# Editing a nanobody against a Pediococcus cold-shock protein

The target is a cold-shock DNA-binding domain protein from Pediococcus.

Target sequence: MGNLETGTVTSFDKTKGYGFIELDNGEKAFVHYSAVQSDDFKTLDENEVVQLMVAEGPKGLVAVKVFRKGEQD

Starting nanobody, numbered sequentially along the chain: EVQLQASGGGLVQPGGSLRLSCAASGIVSDIIGMSWYRQAPGKQREVVATIAFFGLKHYQDSVEGRFTISRDMAKNTVYLQMNSLKPEDTAVYFCNADDFPGSEDEYWGQGTQVTVSS

Predicted complex (target, then binder):
């Protein structure tokens, strides 16, 4: 739990497979669908609140793991 | 500002191949992803293939296994290799770029016509 952040999905294009999550501190992180931790369906909905692990990437923050409600470790 | 130049369209027989190119110029350092869209007459524009800046790729189901998106980082150019072309692939193809970290602006190139016909 120490490295989990909370954020809101501000956009997610299901046909491109990526979007953005706004953290509670106002920073935006890029998210690719492959970061979504799900056994079945890897997607996100606009305005969905998620927990995530972020890392600094070459172009800004990147979501490395995203947990939808009920999918936290 | 980002400018996109798409090329490589043409007329091809079913089963044939084409390679589209999309060269990006201007302030390209913030591009987070580039996509190919297509629009057939009377239909809405749809995403065909996308490559994110990490190299992660996504394809529309109808083209997966036939189309390959790729990137030459030195040229800021994205390619769409289209194999096993079918008449239903006939459309104007557009390239698109999204930027980061927060403008959420997108940029469009001019279209290039792909026609698959016997």

All structures and binding effects described here are computed predictions, not laboratory measurements.

## Round 1

The binder edits are F53->L in CDR2 and E106->Q in CDR3. F53 rests against target F30, P58 and K59, while E106 has no stable partner.

The pair is expected to help binding, and the variant becomes the parent sequence. L53 keeps target F30 and K59 but gives up P58, and Q106 grazes target K16. An aromatic ring seems unnecessary at position 53, though these contacts do not explain the gain.

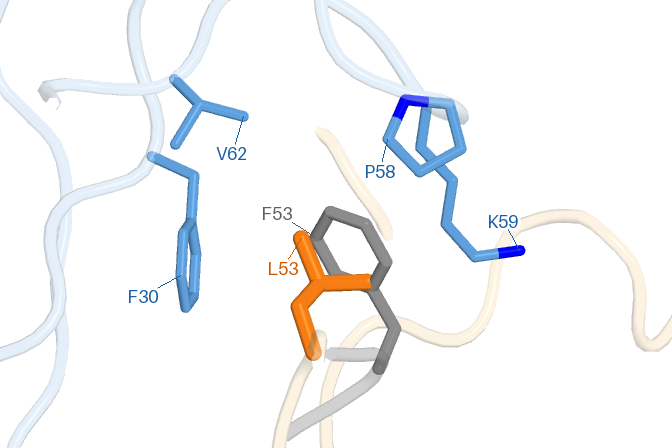
F53->L beside target F30, P58, K59 and V62, with the old side chain gray, the new one orange and target residues blue. The close-ups each come from a single predicted structure, whose polar contacts are dashed; the discussion ignores those that don't recur across predictions.

## Round 2

I31->V and G33->R both change CDR1, where I31 only brushes target K59 and G33 lies just within reach of target Y18.

These edits are expected to hurt badly, so the parent sequence stays. No reliable binding arrangement emerges. Arginine may be too large for the space beside target Y18, although the valine could contribute.

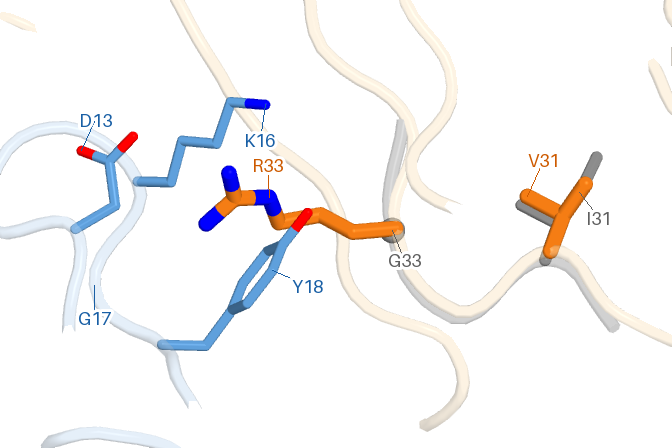
G33->R and I31->V, overlaid on the parent's pose near target D13, K16, G17 and Y18.

## Round 3

This round pairs S29->V in CDR1 with H58->G in CDR2. The S29 backbone hydrogen-bonds to target K59. H58 bonds to the backbone of target T15 and leans on target K16 and Y33.

The combination is expected to hurt and is dropped. The binder's placement becomes uncertain. Glycine has no side chain to replace the histidine's contacts, which is one plausible cause.

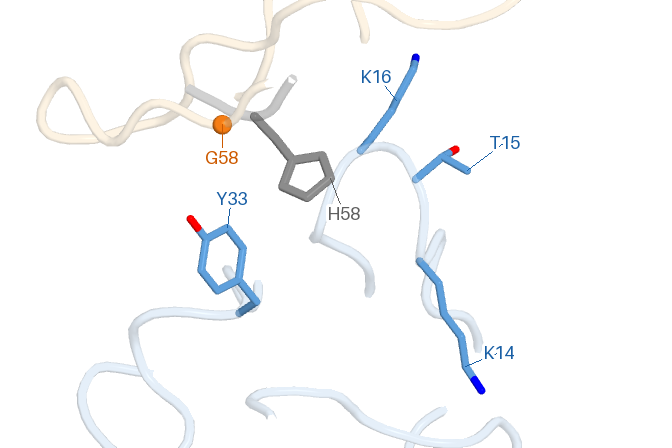
H58->G with target K14, T15, K16 and Y33.

## Round 4

CDR3 receives two tryptophans, F100->W and G102->W. F100 sits against target F20 and K59, and G102 makes no lasting contact.

Binding is expected to stay about the same, and the parent sequence is retained. W100 reaches target F20, F30, K59 and G60 and hydrogen-bonds to the K59 backbone, while W102 skims target K28. Binder I32, however, loses target K59. A larger footprint does not necessarily improve predicted binding.

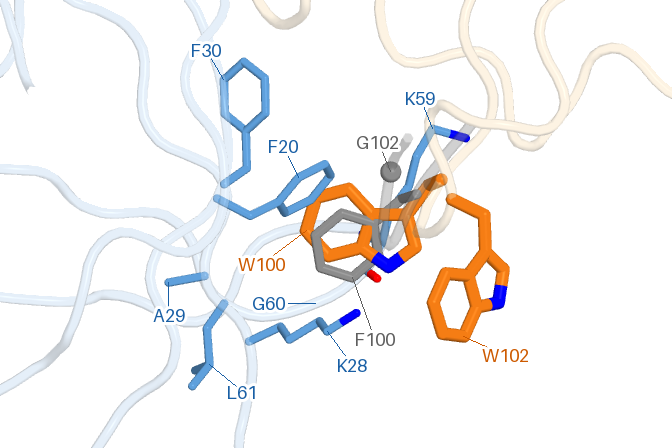
F100->W and G102->W among target F20, K28, F30, K59 and G60.

## Round 5

The edits are I31->E in CDR1 and D98->W in CDR3. I31 grazes target K59. D98 forms a salt bridge with target K16 and both hydrogen-bonds to and rests on target Y18.

Together they are expected to hurt severely, and neither is kept. The complex cannot be modelled with confidence. Tryptophan removes the negative charge that pairs with target K16 and adds considerable bulk, making it the likelier cause.

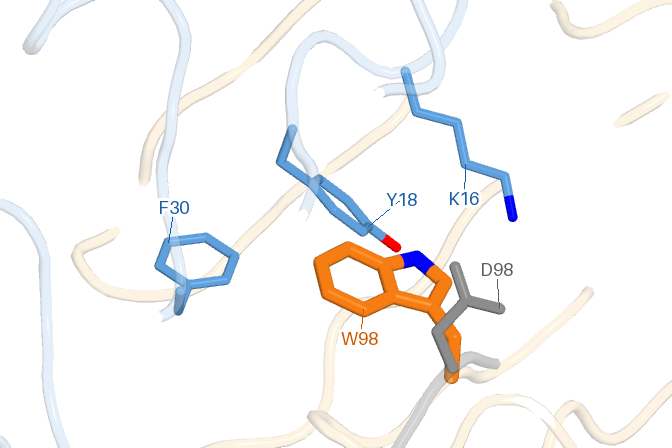
D98->W, superimposed on the parent's pose beside target K16, Y18 and F30.

## Round 6

N96->I and G102->S alter CDR3. N96 hydrogen-bonds to target K16, whereas G102 has no consistent partner.

This variant is expected to hurt binding, leaving the parent sequence in place. Its contacts are too uncertain to read, but an isoleucine side chain cannot accept a hydrogen bond, so the charged tip of target K16 probably loses a partner.

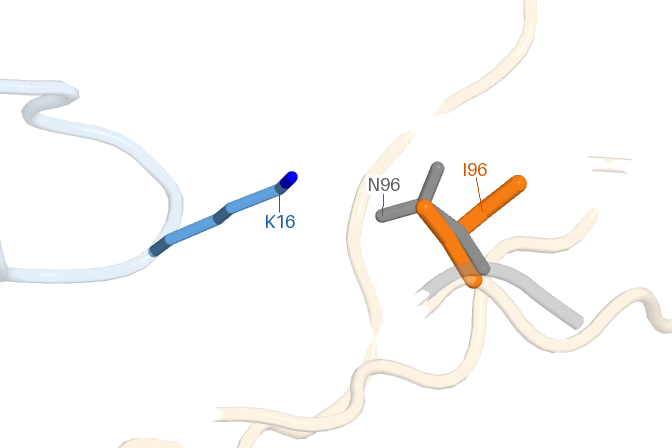
N96->I next to target K16.

## Round 7

S29->Y in CDR1 comes with N96->T in CDR3. In the parent sequence, S29 bonds through its backbone to target K59, and N96 bonds to target K16.

The edits are expected to hurt and are discarded. No dependable pose results. Threonine is polar but shorter than asparagine and may not reach the lysine, though the large tyrosine could also be responsible.

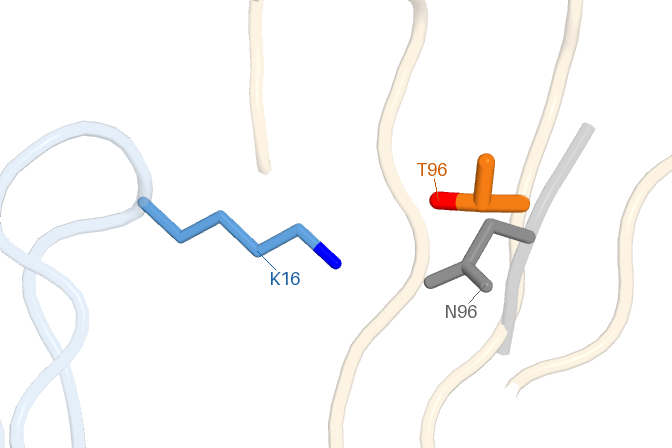
N96->T next to target K16.

## Round 8

F54->Y and H58->K both lie in CDR2. F54 contacts target P58 and V62. Binder H58 hydrogen-bonds to the backbone of target T15 and touches target K16 and Y33.

This pair is expected to help greatly, and both edits enter the parent sequence. Y54 preserves the ring's contacts and adds a hydrogen bond to the backbone of target K59. K58 lies along target G17 and Y33, while binder I32 lets go of target F30 and K59. The added hydroxyl may anchor CDR2, and the flexible lysine may follow the target surface better, but their shares cannot be separated.

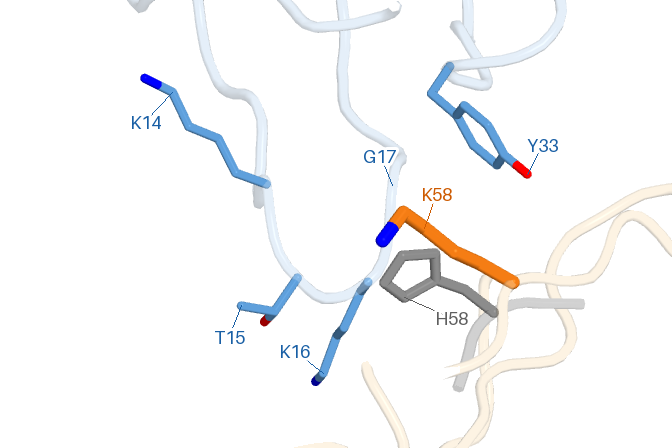
H58->K among target K14, T15, K16, G17 and Y33.

## Round 9

Next come I32->V in CDR1 and K58->E in CDR2. I32 now rests on target Y18 and F20, and K58 on target G17 and Y33.

The change is expected to hurt substantially and is not adopted. V32 touches target F20 and F30, and E58 contacts and hydrogen-bonds to target Y33. Binder F100 gains target K28, A29 and F30, but Y54 loses target V62 and its bond to the K59 backbone. Either the charge reversal or the shorter valine may shift the binder unfavorably.

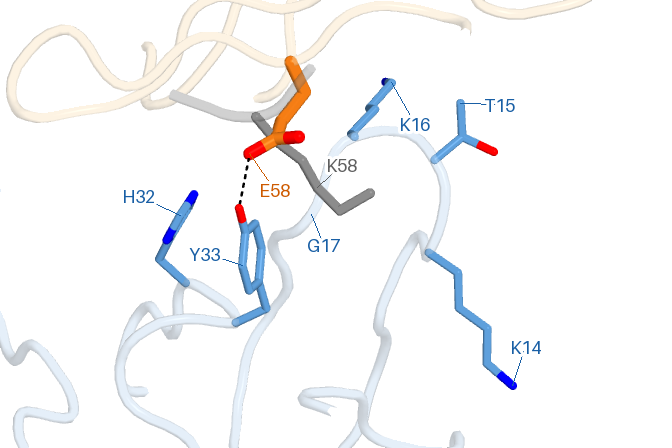
K58->E near target K14, K16, G17, H32 and Y33.

## Round 10

G33->Q in CDR1 is combined with P101->E in CDR3. Both old residues make only glancing contact, G33 with target Y18 and P101 with target F20.

Expected to hurt sharply, the pair is set aside. The binder has no clear placement. Glutamine may crowd target Y18, as proposed for arginine, and replacing proline may loosen CDR3.

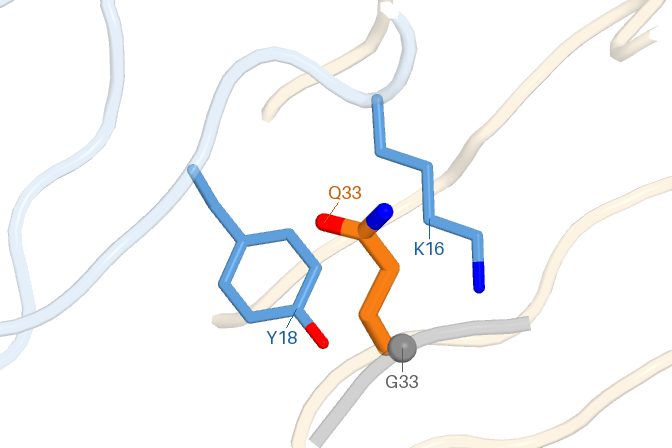
G33->Q beside target K16 and Y18.

## Round 11

The CDR2 edits here are T50->W and L56->E. T50 sits against target K16 and Y18, and L56 against target H32.

They are expected to hurt a great deal, so the parent sequence stands. With no trustworthy pose, any reason is tentative: tryptophan may not fit beside target K16 and Y18, and glutamate puts a charge where a nonpolar side chain made contact.

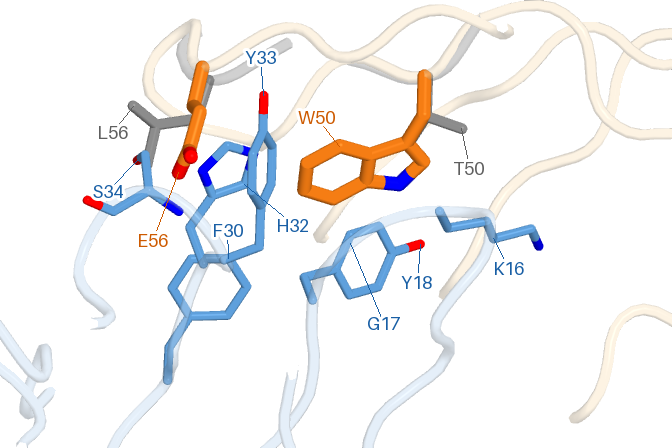
T50->W and L56->E, placed on the parent's pose near target K16, Y18, F30 and H32.

## Round 12

I32->V in CDR1 returns, this time with K58->Y in CDR2. The isoleucine contacts target Y18 and F20, and the lysine contacts target G17 and Y33.

These edits are expected to hurt heavily and are not carried forward. V32 retains only target F20, while Y58 lies against target T15, K16 and Y33. Rounds 9 and 12 both remove the lysine and lose the contact between binder position 32 and target Y18, so either loss could underlie both results.

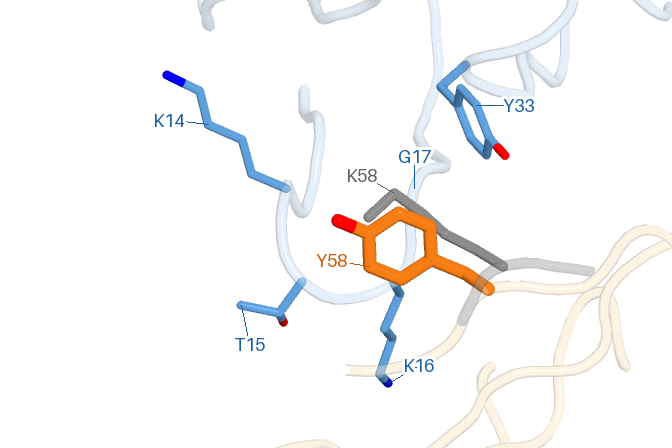
K58->Y among target K14, T15, K16, G17 and Y33.

## Round 13

L56->Y in CDR2 accompanies D98->W in CDR3. L56 touches target H32, and D98 engages target K16 by a salt bridge and Y18 by a hydrogen bond.

The combination is expected to hurt severely, and the parent sequence is unchanged. No convincing complex is predicted. Both variants carrying W98 behave this way, which suggests that the aspartate matters, although neither tests it alone.

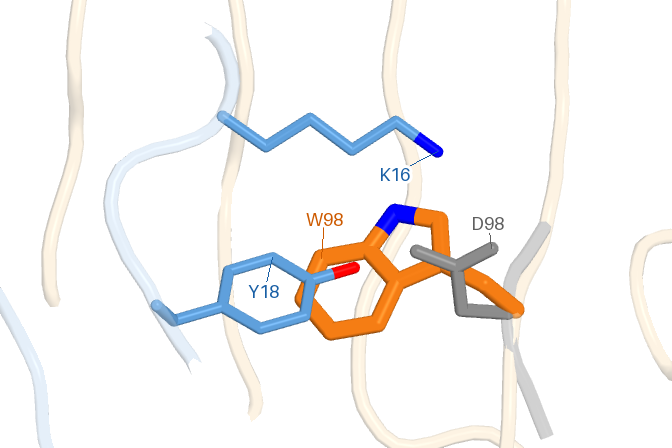
D98->W, overlaid on the parent's pose beside target K16 and Y18.

## Round 14

Two CDR2 neighbors change, L56->N and K57->H. L56 leans on target H32, while K57 lightly touches target H32 and Y33.

This pair is expected to hurt greatly and is rejected. N56 still meets target H32, and H57 brushes only target Y33. Such small contact changes do not explain so large an effect, though leucine's nonpolar surface may suit the target's histidine ring better.

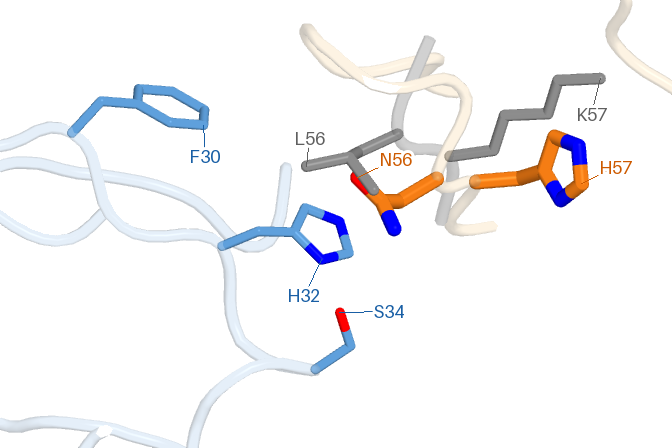
L56->N and K57->H with target F30, H32 and S34.

## Round 15

A52->I in CDR2 is tried with F100->W in CDR3. A52 nestles against target Y18 and F30, and F100 against target F20.

The edits are expected to hurt badly, so both are dropped. I52 adds target H32, and W100 adds target K59 and G60. However, binder I32 trades target Y18 and F20 for F30, and L53 loses target F30. Since W100 appears tolerated in round 4, on an earlier parent sequence, the branched isoleucine is the likelier source of disruption.

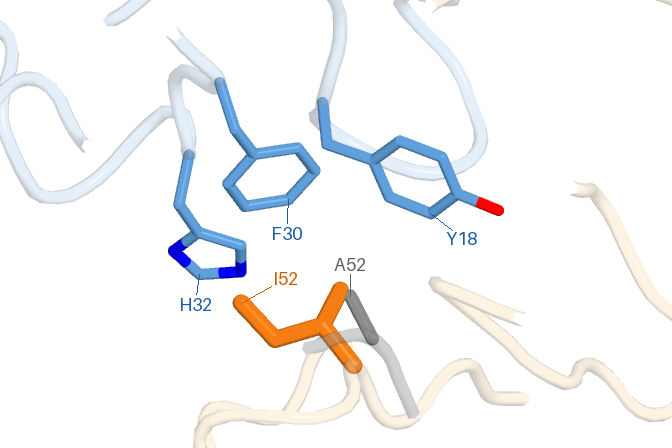
A52->I against target Y18, F30 and H32.

## Round 16

G33->A in CDR1 is paired with F100->E in CDR3. G33 scarcely reaches target Y18, and F100 rests on target F20.

Together they are expected to help, and the variant becomes the parent sequence. A33 settles against target Y18, which binder T50 no longer contacts, and E100 has no stable target partner. A methyl group may fill a space too small for glutamine or arginine, though the glutamate could also contribute.

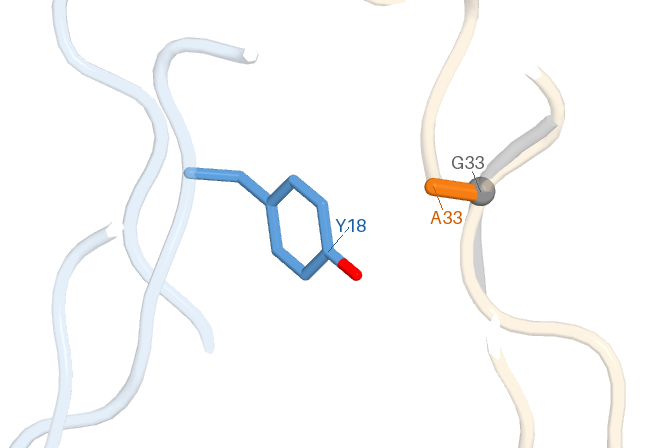
G33->A beside target Y18.

## What the predictions favor

The best design comes from round 16 and is predicted to bind far better than the starting nanobody. It carries F53->L, E106->Q, F54->Y, H58->K, G33->A and F100->E, and its interface is modelled with confidence.

Final sequence: EVQLQASGGGLVQPGGSLRLSCAASGIVSDIIAMSWYRQAPGKQREVVATIALYGLKKYQDSVEGRFTISRDMAKNTVYLQMNSLKPEDTAVYFCNADDEPGSEDQYWGQGTQVTVSS

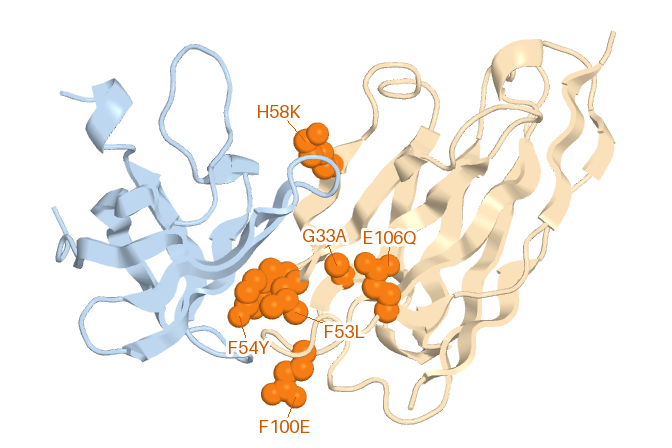
The final complex, with the target pale blue, the binder pale orange and side chains that differ from the start as orange spheres.

The predictions favor polar partners around target K16: an acid at binder position 98 and hydrogen bonds from N96 and framework Y37, with V47 and T50 packed alongside. The target's aromatic strand residues, Y18, F20 and F30, suit closely fitted nonpolar side chains. The binder supplies alanines at 33 and 52, the larger I32 and L53, and P101.

Around these, the favored binder places Y54 on target F30, P58 and V62, and L56 on target H32. Both Y54 and the S29 backbone hydrogen-bond to target K59. Binder K58 runs along target K16, G17 and Y33 and bonds to the K14 backbone.

Because the edits come in pairs, individual preferences remain inferences. The predictions argue against bulk at binder positions 33, 50 and 52, against shortening I32, and against replacing L56, K58, N96 or D98. They do not require an aromatic residue at 100, and they favor preserving the fit around target K16 and Y18 over simply adding contacts.